A binder for this site on geranyl diphosphate 2-C-methyltransferase from Saccharopolyspora erythraea faces a mixed surface. Nonpolar side chains, which favor burial, lie beside charges of both signs and exposed backbone groups, which need polar partners once water is displaced. Our binder is a 92-residue minibinder that approaches the site with two helices. All structures and outcomes here are computed predictions, and real binding may differ.

Target sequence: MTKSIHENGTAASVYQGSIAEYWNQEANPVNLELGEVDGYFHHHYGIGEPDWSVVEGDAATSHERTTRELHRLETWQAEFLLDHLGGVEPEHRIMDAGCGRGGSSFMAHERFGCSVEGVSLSRKQVDFANAQARERGVADKVAFHQLNMLDTGFDTASMRAIWNNESTMYVDLHDLFAEHSRLLARGGRYVTITGCYNDVYGLPSRAVSTINAHYICDIHPRSGYFRAMAANRLVPCAVVDLTEATVPYWRLRAKSPLATGIEETFIEAYTSGSFQYLLIAADRV

Starting binder: GNLIISIFVRVPERQLLRLIAYADNDVDLIIDHLENLLKMLRKVQAMIENDDDDDDEDKELVKELIKEARELLREARAAADGDDGFRRRRRR

Folding the sequences together gives this model.
Amino acid sequence: MTKSIHENGTAASVYQGSIAEYWNQEANPVNLELGEVDGYFHHHYGIGEPDWSVVEGDAATSHERTTRELHRLETWQAEFLLDHLGGVEPEHRIMDAGCGRGGSSFMAHERFGCSVEGVSLSRKQVDFANAQARERGVADKVAFHQLNMLDTGFDTASMRAIWNNESTMYVDLHDLFAEHSRLLARGGRYVTITGCYNDVYGLPSRAVSTINAHYICDIHPRSGYFRAMAANRLVPCAVVDLTEATVPYWRLRAKSPLATGIEETFIEAYTSGSFQYLLIAADRV
Amino acid sequence: GNLIISIFVRVPERQLLRLIAYADNDVDLIIDHLENLLKMLRKVQAMIENDDDDDDEDKELVKELIKEARELLREARAAADGDDGFRRRRRR
Repeated sequence: MTKSIHENGTAASVYQGSIAEYWNQEANPVNLELGEVDGYFHHHYGIGEPDWSVVEGDAATSHERTTRELHRLETWQAEFLLDHLGGVEPEHRIMDAGCGRGGSSFMAHERFGCSVEGVSLSRKQVDFANAQARERGVADKVAFHQLNMLDTGFDTASMRAIWNNESTMYVDLHDLFAEHSRLLARGGRYVTITGCYNDVYGLPSRAVSTINAHYICDIHPRSGYFRAMAANRLVPCAVVDLTEATVPYWRLRAKSPLATGIEETFIEAYTSGSFQYLLIAADRV
Repeated sequence: GNLIISIFVRVPERQLLRLIAYADNDVDLIIDHLENLLKMLRKVQAMIENDDDDDDEDKELVKELIKEARELLREARAAADGDDGFRRRRRR
């Protein structure tokens, strides 16, 4: 139904617009600046070892150098996720769940030649991403939708692959994976990259609870992903611990003009025990 | 009901249920989590109060979650001071 916040004049749309606008504003200053480097806008973090020489040298170019390097790390994180989608062919259709401004969706289309459906609650993100699809000349293959990823309305078994790149922390995992499982064709692939805590060690640190309160999110226990996958015909085929790989991103960001103050909380969370940054790939059976 | 708000109400609800199930041998960490949970609940409450079309059930649920989180925080603080009862009172 199109009674969402993108239609002016519905009484419900004002508040729904405010929530969507909040996510755009609160999530975006770093991500928007990083996306300006090459026009690929991401709404996730980075992995990999920085070229640390970017924090040395002339102060007049420090902002540009660190921005480019942070963007390289977030691009590599997206490439690493796409490496795990399996055999995606040009006739396939795939879904970017929680697509942001579409960076990974465009990268996926460029890599595989396939159709991509991006899903976000934010009208501003969706409008931006669709405008980019038109400007890039790919709107016939790459489209973005203001939809709830828990109930998308796409046909059963219509997707070859689906991913969540840091977009699972505010939803119930059983509900999410039930919709993903319905959408995936048999033999299809699901991939997520997410922070989670290894609940074998109990509750995570105060730093993790601070992150939750800051973003109004629910960082899930690690076991929750595997239980919800098992309940929904998703069988893990890879689990990759990216924790050591993402800490340098946060250290570089903390040293950059893009720092917001949250970087030390993420560093503390990742270095003080059970909090992990994981890629999980699973097959739909 | 407002689906976006219902999603945000479920976030702190899931966290509170998880904390209720926690064993009490790390009460200082439970206090930290409850303090942050109350900060989150106040943000969600403000979102609901700014929306004329909110589900009355969501409004009441958020009020109940705040009350329960405050009660648990009081009990956890008492237990941290050596007072009785935090573990016994978390039974459902």

Each round makes one mutation in the reference, meaning the best design so far.

## Round 1: R14P

With R14P, the modelled interface deteriorates sharply. In helix 1, binder R14 rests against target V171 and forms a salt bridge with target D218, whereas proline makes no lasting contact. The binder shifts, gaining contacts near the target's N-terminus while its F8 and V11 lose packing. Proline also lacks the backbone NH that a helix uses, so both the lost charge pair and helix distortion may contribute.

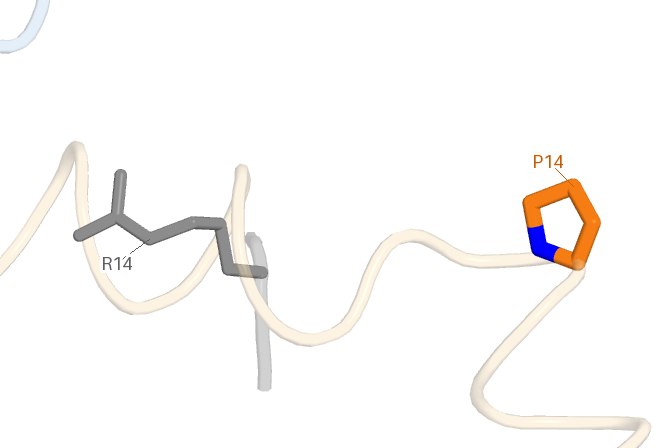
R14P, with the old binder laid onto the new pose, the old side chain gray and the new one orange; target residues, blue in other close-ups, are too distant to be drawn. Throughout, dashed lines are the polar contacts of just the one model drawn; the text follows the consensus of the predictions, so the two can differ.

## Round 2: M47P

M47P, in helix 2, makes the modelled interface deteriorate. Methionine touches target I216, while proline meets target I19, Y22 and W23 instead. These new neighbors probably fail to compensate for a strained helix, and the starting design remains the reference.

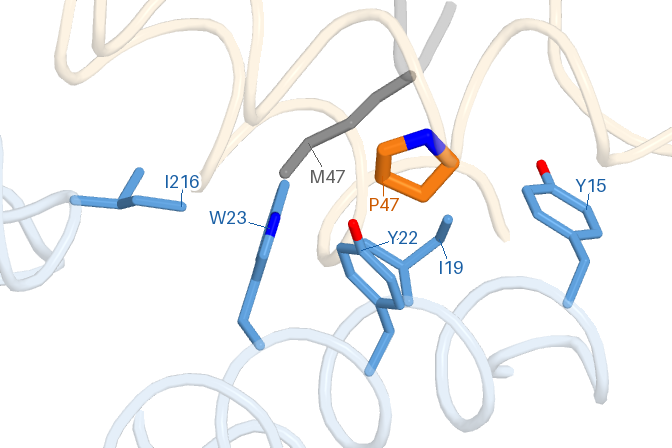
M47P among target Y15, I19, Y22, W23 and I216.

## Round 3: N2D

The modelled interface deteriorates with N2D. This residue in the binder's N-terminal loop has no stable partner as asparagine, but as aspartate it lies against target Y15 and hydrogen bonds to it. Meanwhile, binder R14 loses its contact with target V171. That loss may outweigh the gain, a reminder to judge a new hydrogen bond alongside everything else that moves.

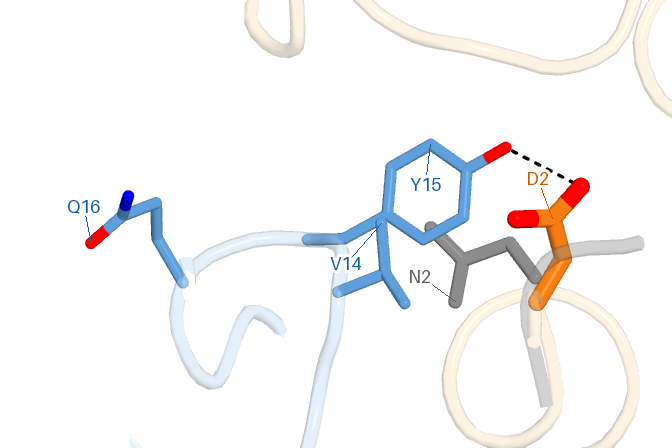
N2D beside target V14, Y15 and Q16.

## Round 4: H33N

H33N improves the modelled interface and is carried forward. Histidine, in helix 2, hydrogen bonds to the backbone of target P204 and presses against target P204 and S209. Asparagine keeps the hydrogen bond without the packing. A plausible reading is that the backbone bond is the useful part, and a compact amide supplies it with less crowding than a ring.

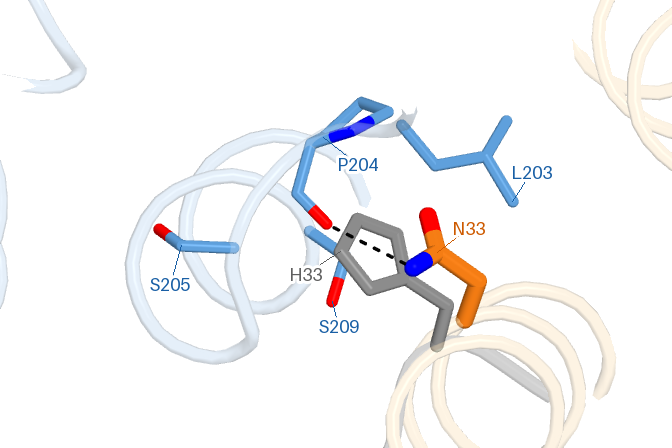
H33N with target L203, P204, S205 and S209.

## Round 5: K39M

K39M leaves the modelled interface essentially unchanged. Either side chain at this helix 2 position only grazes target A213. Elsewhere, binder F8 gains contact with target Y22, and binder K43 loses its hydrogen bond to the backbone of target H214. Position 39 seems peripheral, and the reference keeps lysine.

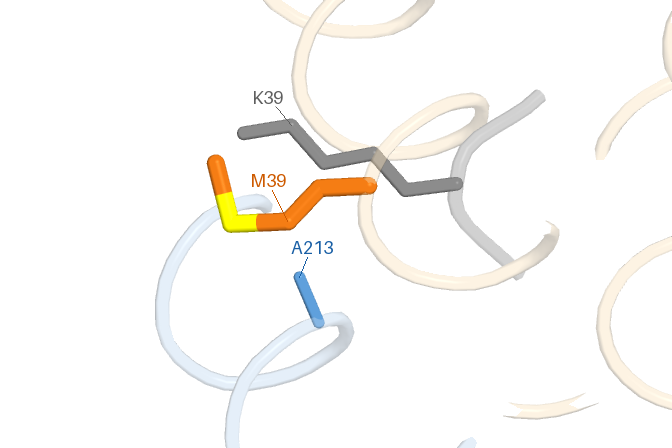
K39M next to target A213.

## Round 6: K43D

After K43D, the modelled interface deteriorates severely. Lysine reaches from helix 2 to hydrogen bond with the backbone of target A213 and H214, and it lies against target I216. The aspartate variant cannot be placed reliably, so its contacts are unknown. Backbone carbonyls welcome a positive hydrogen bond donor, and a short, negative side chain probably offers neither the reach nor the chemistry.

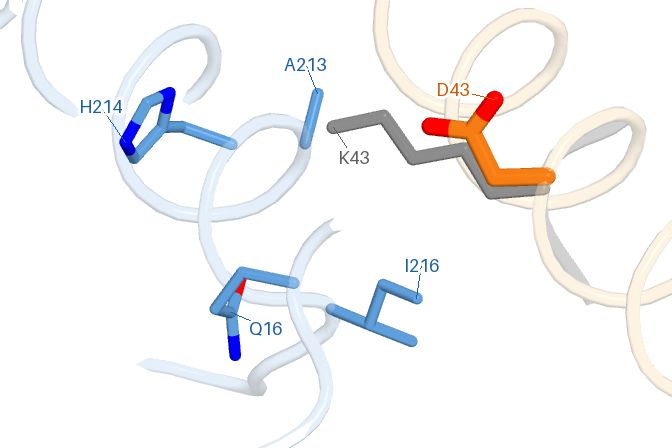
K43D laid onto the earlier design's pose, with target Q16, A213, H214 and I216.

## Round 7: N33F

N33F causes the modelled interface to deteriorate. Phenylalanine gains nonpolar contact with target L203 and P204 but cannot make asparagine's hydrogen bond to the P204 backbone. Nearby, binder N36 loses its bonds to target S209 and T210, although binder Q15 gains one to target N212. The ring appears to disrupt a polar network worth more than the added packing.

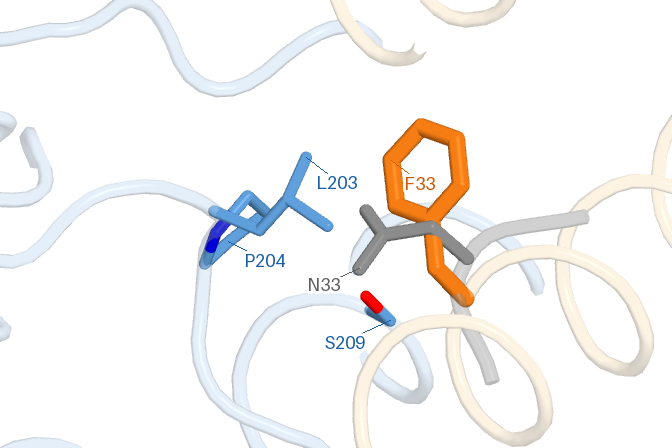
N33F near target L203, P204 and S209.

## Round 8: M40I

The modelled interface holds about level with M40I, which is not retained. Methionine in helix 2 touches target N212, A213 and I216, while the shorter, branched isoleucine reaches only N212 and A213. Binder K39 gains contact with target A213, and hydrogen bonds from binder N36 to target T210 and from binder K43 to target H214 disappear. A similarly sized aliphatic residue seems tolerable here despite those losses.

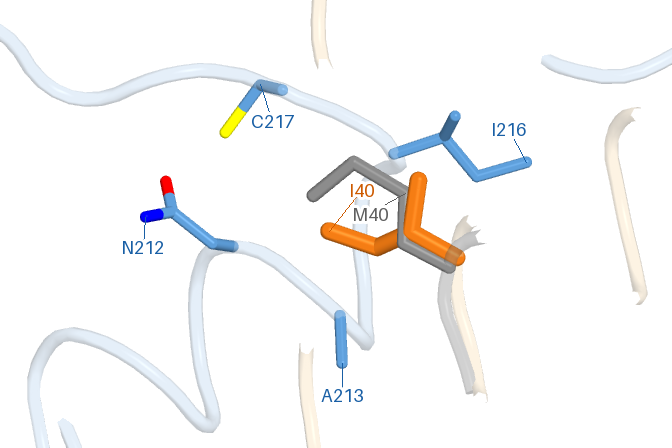
M40I with target N212, A213, I216 and C217.

## Round 9: N33M

Under N33M, the modelled interface deteriorates greatly. Like phenylalanine, methionine exchanges the backbone hydrogen bond for packing against target L203 and P204. Binder L29 moves its contact from target S205 to R206, and binder E35 loses its salt bridge with that arginine. Both nonpolar replacements thus suggest that position 33 needs a hydrogen bond donor, and asparagine stays.

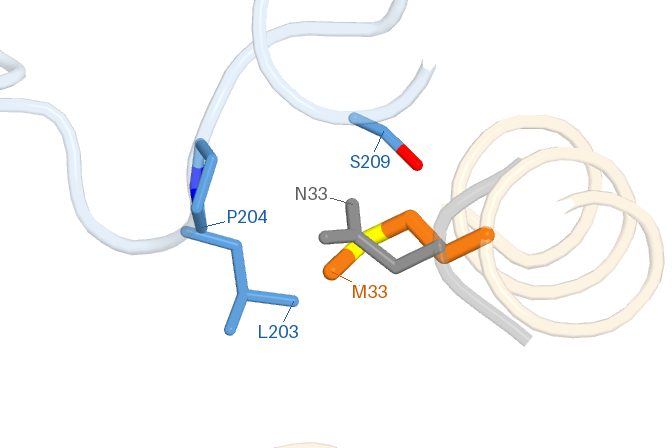
N33M alongside target L203, P204 and S209.

## Round 10: Q15I

With Q15I, the modelled interface improves, making Q15I+H33N the reference. Glutamine in helix 1 contacts target N212 and D218 and hydrogen bonds to the backbone of target C217. Isoleucine retains only the D218 contact, and the binder settles into a different pose. The local contacts do not explain the gain, though the shift may suit the interface as a whole.

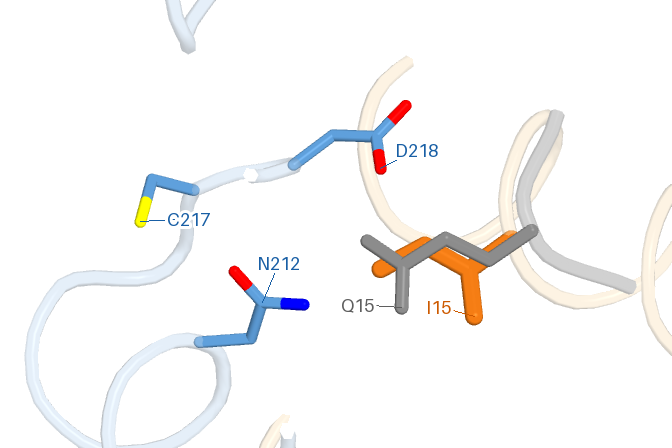
Q15I with target N212, C217 and D218.

## Round 11: M40W

M40W makes the modelled interface deteriorate drastically. Methionine fits against target N212, A213 and I216, but with tryptophan no dependable arrangement of the complex emerges. Since isoleucine is tolerated in the earlier reference, the likely problem is size: a broad, rigid indole may not fit between helix 2 and the target.

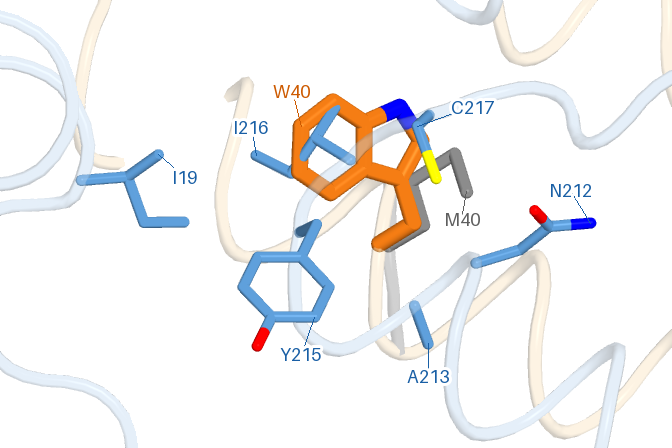
M40W laid onto the earlier design's pose, with target I19, N212, A213, Y215, I216 and C217.

## Round 12: M47L

M47L brings no appreciable change to the modelled interface and is set aside. In the current reference, methionine touches target I19, whereas leucine touches target Y22. As the pose shifts, binder I4 gains target Q16, while binder L3 and N25 lose target L121 and L203, respectively. Tolerance of helix-friendly leucine supports the idea that proline's difficulty here lies in the backbone.

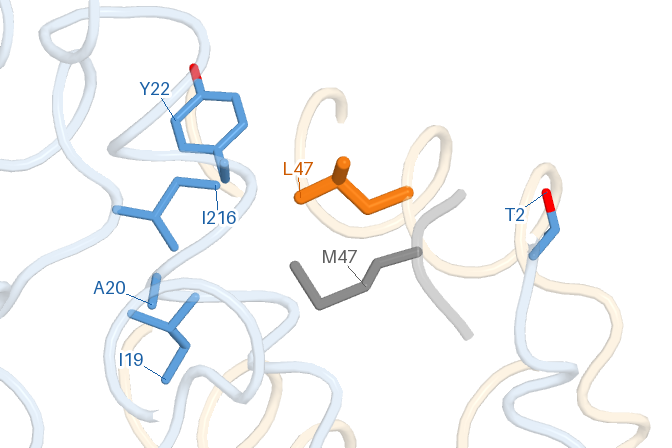
M47L amid target T2, I19, A20, Y22 and I216.

## Round 13: L19F

The modelled interface deteriorates when L19F enters helix 1. Both side chains contact target L203, but with phenylalanine the binder moves, bringing its R14 against target D172 and taking its I7 off target L121. The larger ring finds no new partner and may push the helix away from useful packing.

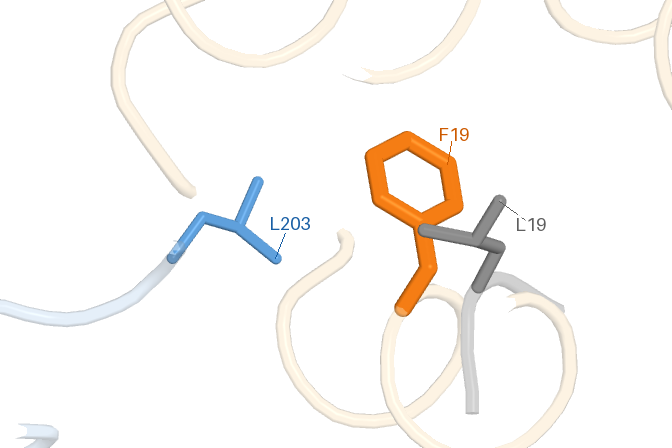
L19F beside target L203.

## Round 14: A46V

After A46V, the modelled interface is much the same. Neither alanine nor valine at this helix 2 position holds a contact with the target, which probably explains the indifference even though the pose shifts. The reference keeps alanine.

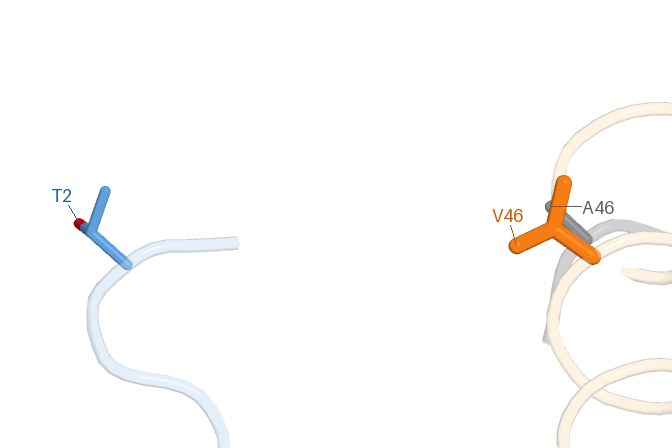
A46V with target T2.

## What the target asks of a binder

The best design overall is Q15I+H33N. Its modelled interface improves on that of the starting binder and is predicted with confidence.

Final binder: GNLIISIFVRVPERILLRLIAYADNDVDLIIDNLENLLKMLRKVQAMIENDDDDDDEDKELVKELIKEARELLREARAAADGDDGFRRRRRR

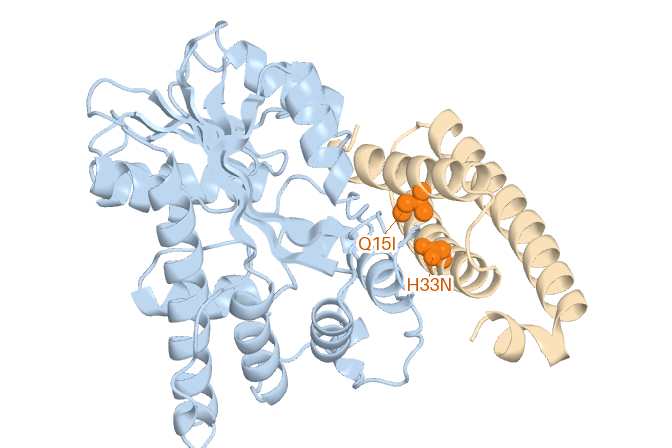
The final complex, with the target pale blue, the binder pale orange and the side chains of Q15I+H33N as orange spheres.

On helix 1, the predictions favor nonpolar packing backed by positive charge. Binder L3, I4 and I7 gather at target L121, binder F8 meets target W23 and I216, and binder V11 lies against target Y170 and C217. Binder R14 and R18 pair with target D218, while binder L19, Y22 and L29 cover target L203. Most of these roles are read from the structure without a mutation to test them. Direct comparisons favor isoleucine over glutamine at binder position 15, and leucine over phenylalanine at 19.

On helix 2, the predicted complex places binder D32 and E35 opposite target R206, and binder N36 against the hydroxyls of target S209 and T210. The predictions favor a compact hydrogen bond donor at binder position 33, a medium aliphatic side chain at 40 and a long, positive donor at 43, with some latitude at 39, 46 and 47. They argue against proline in either helix, nonpolar residues at 33, bulky aromatics at 19 or 40, and a short acidic residue at 43.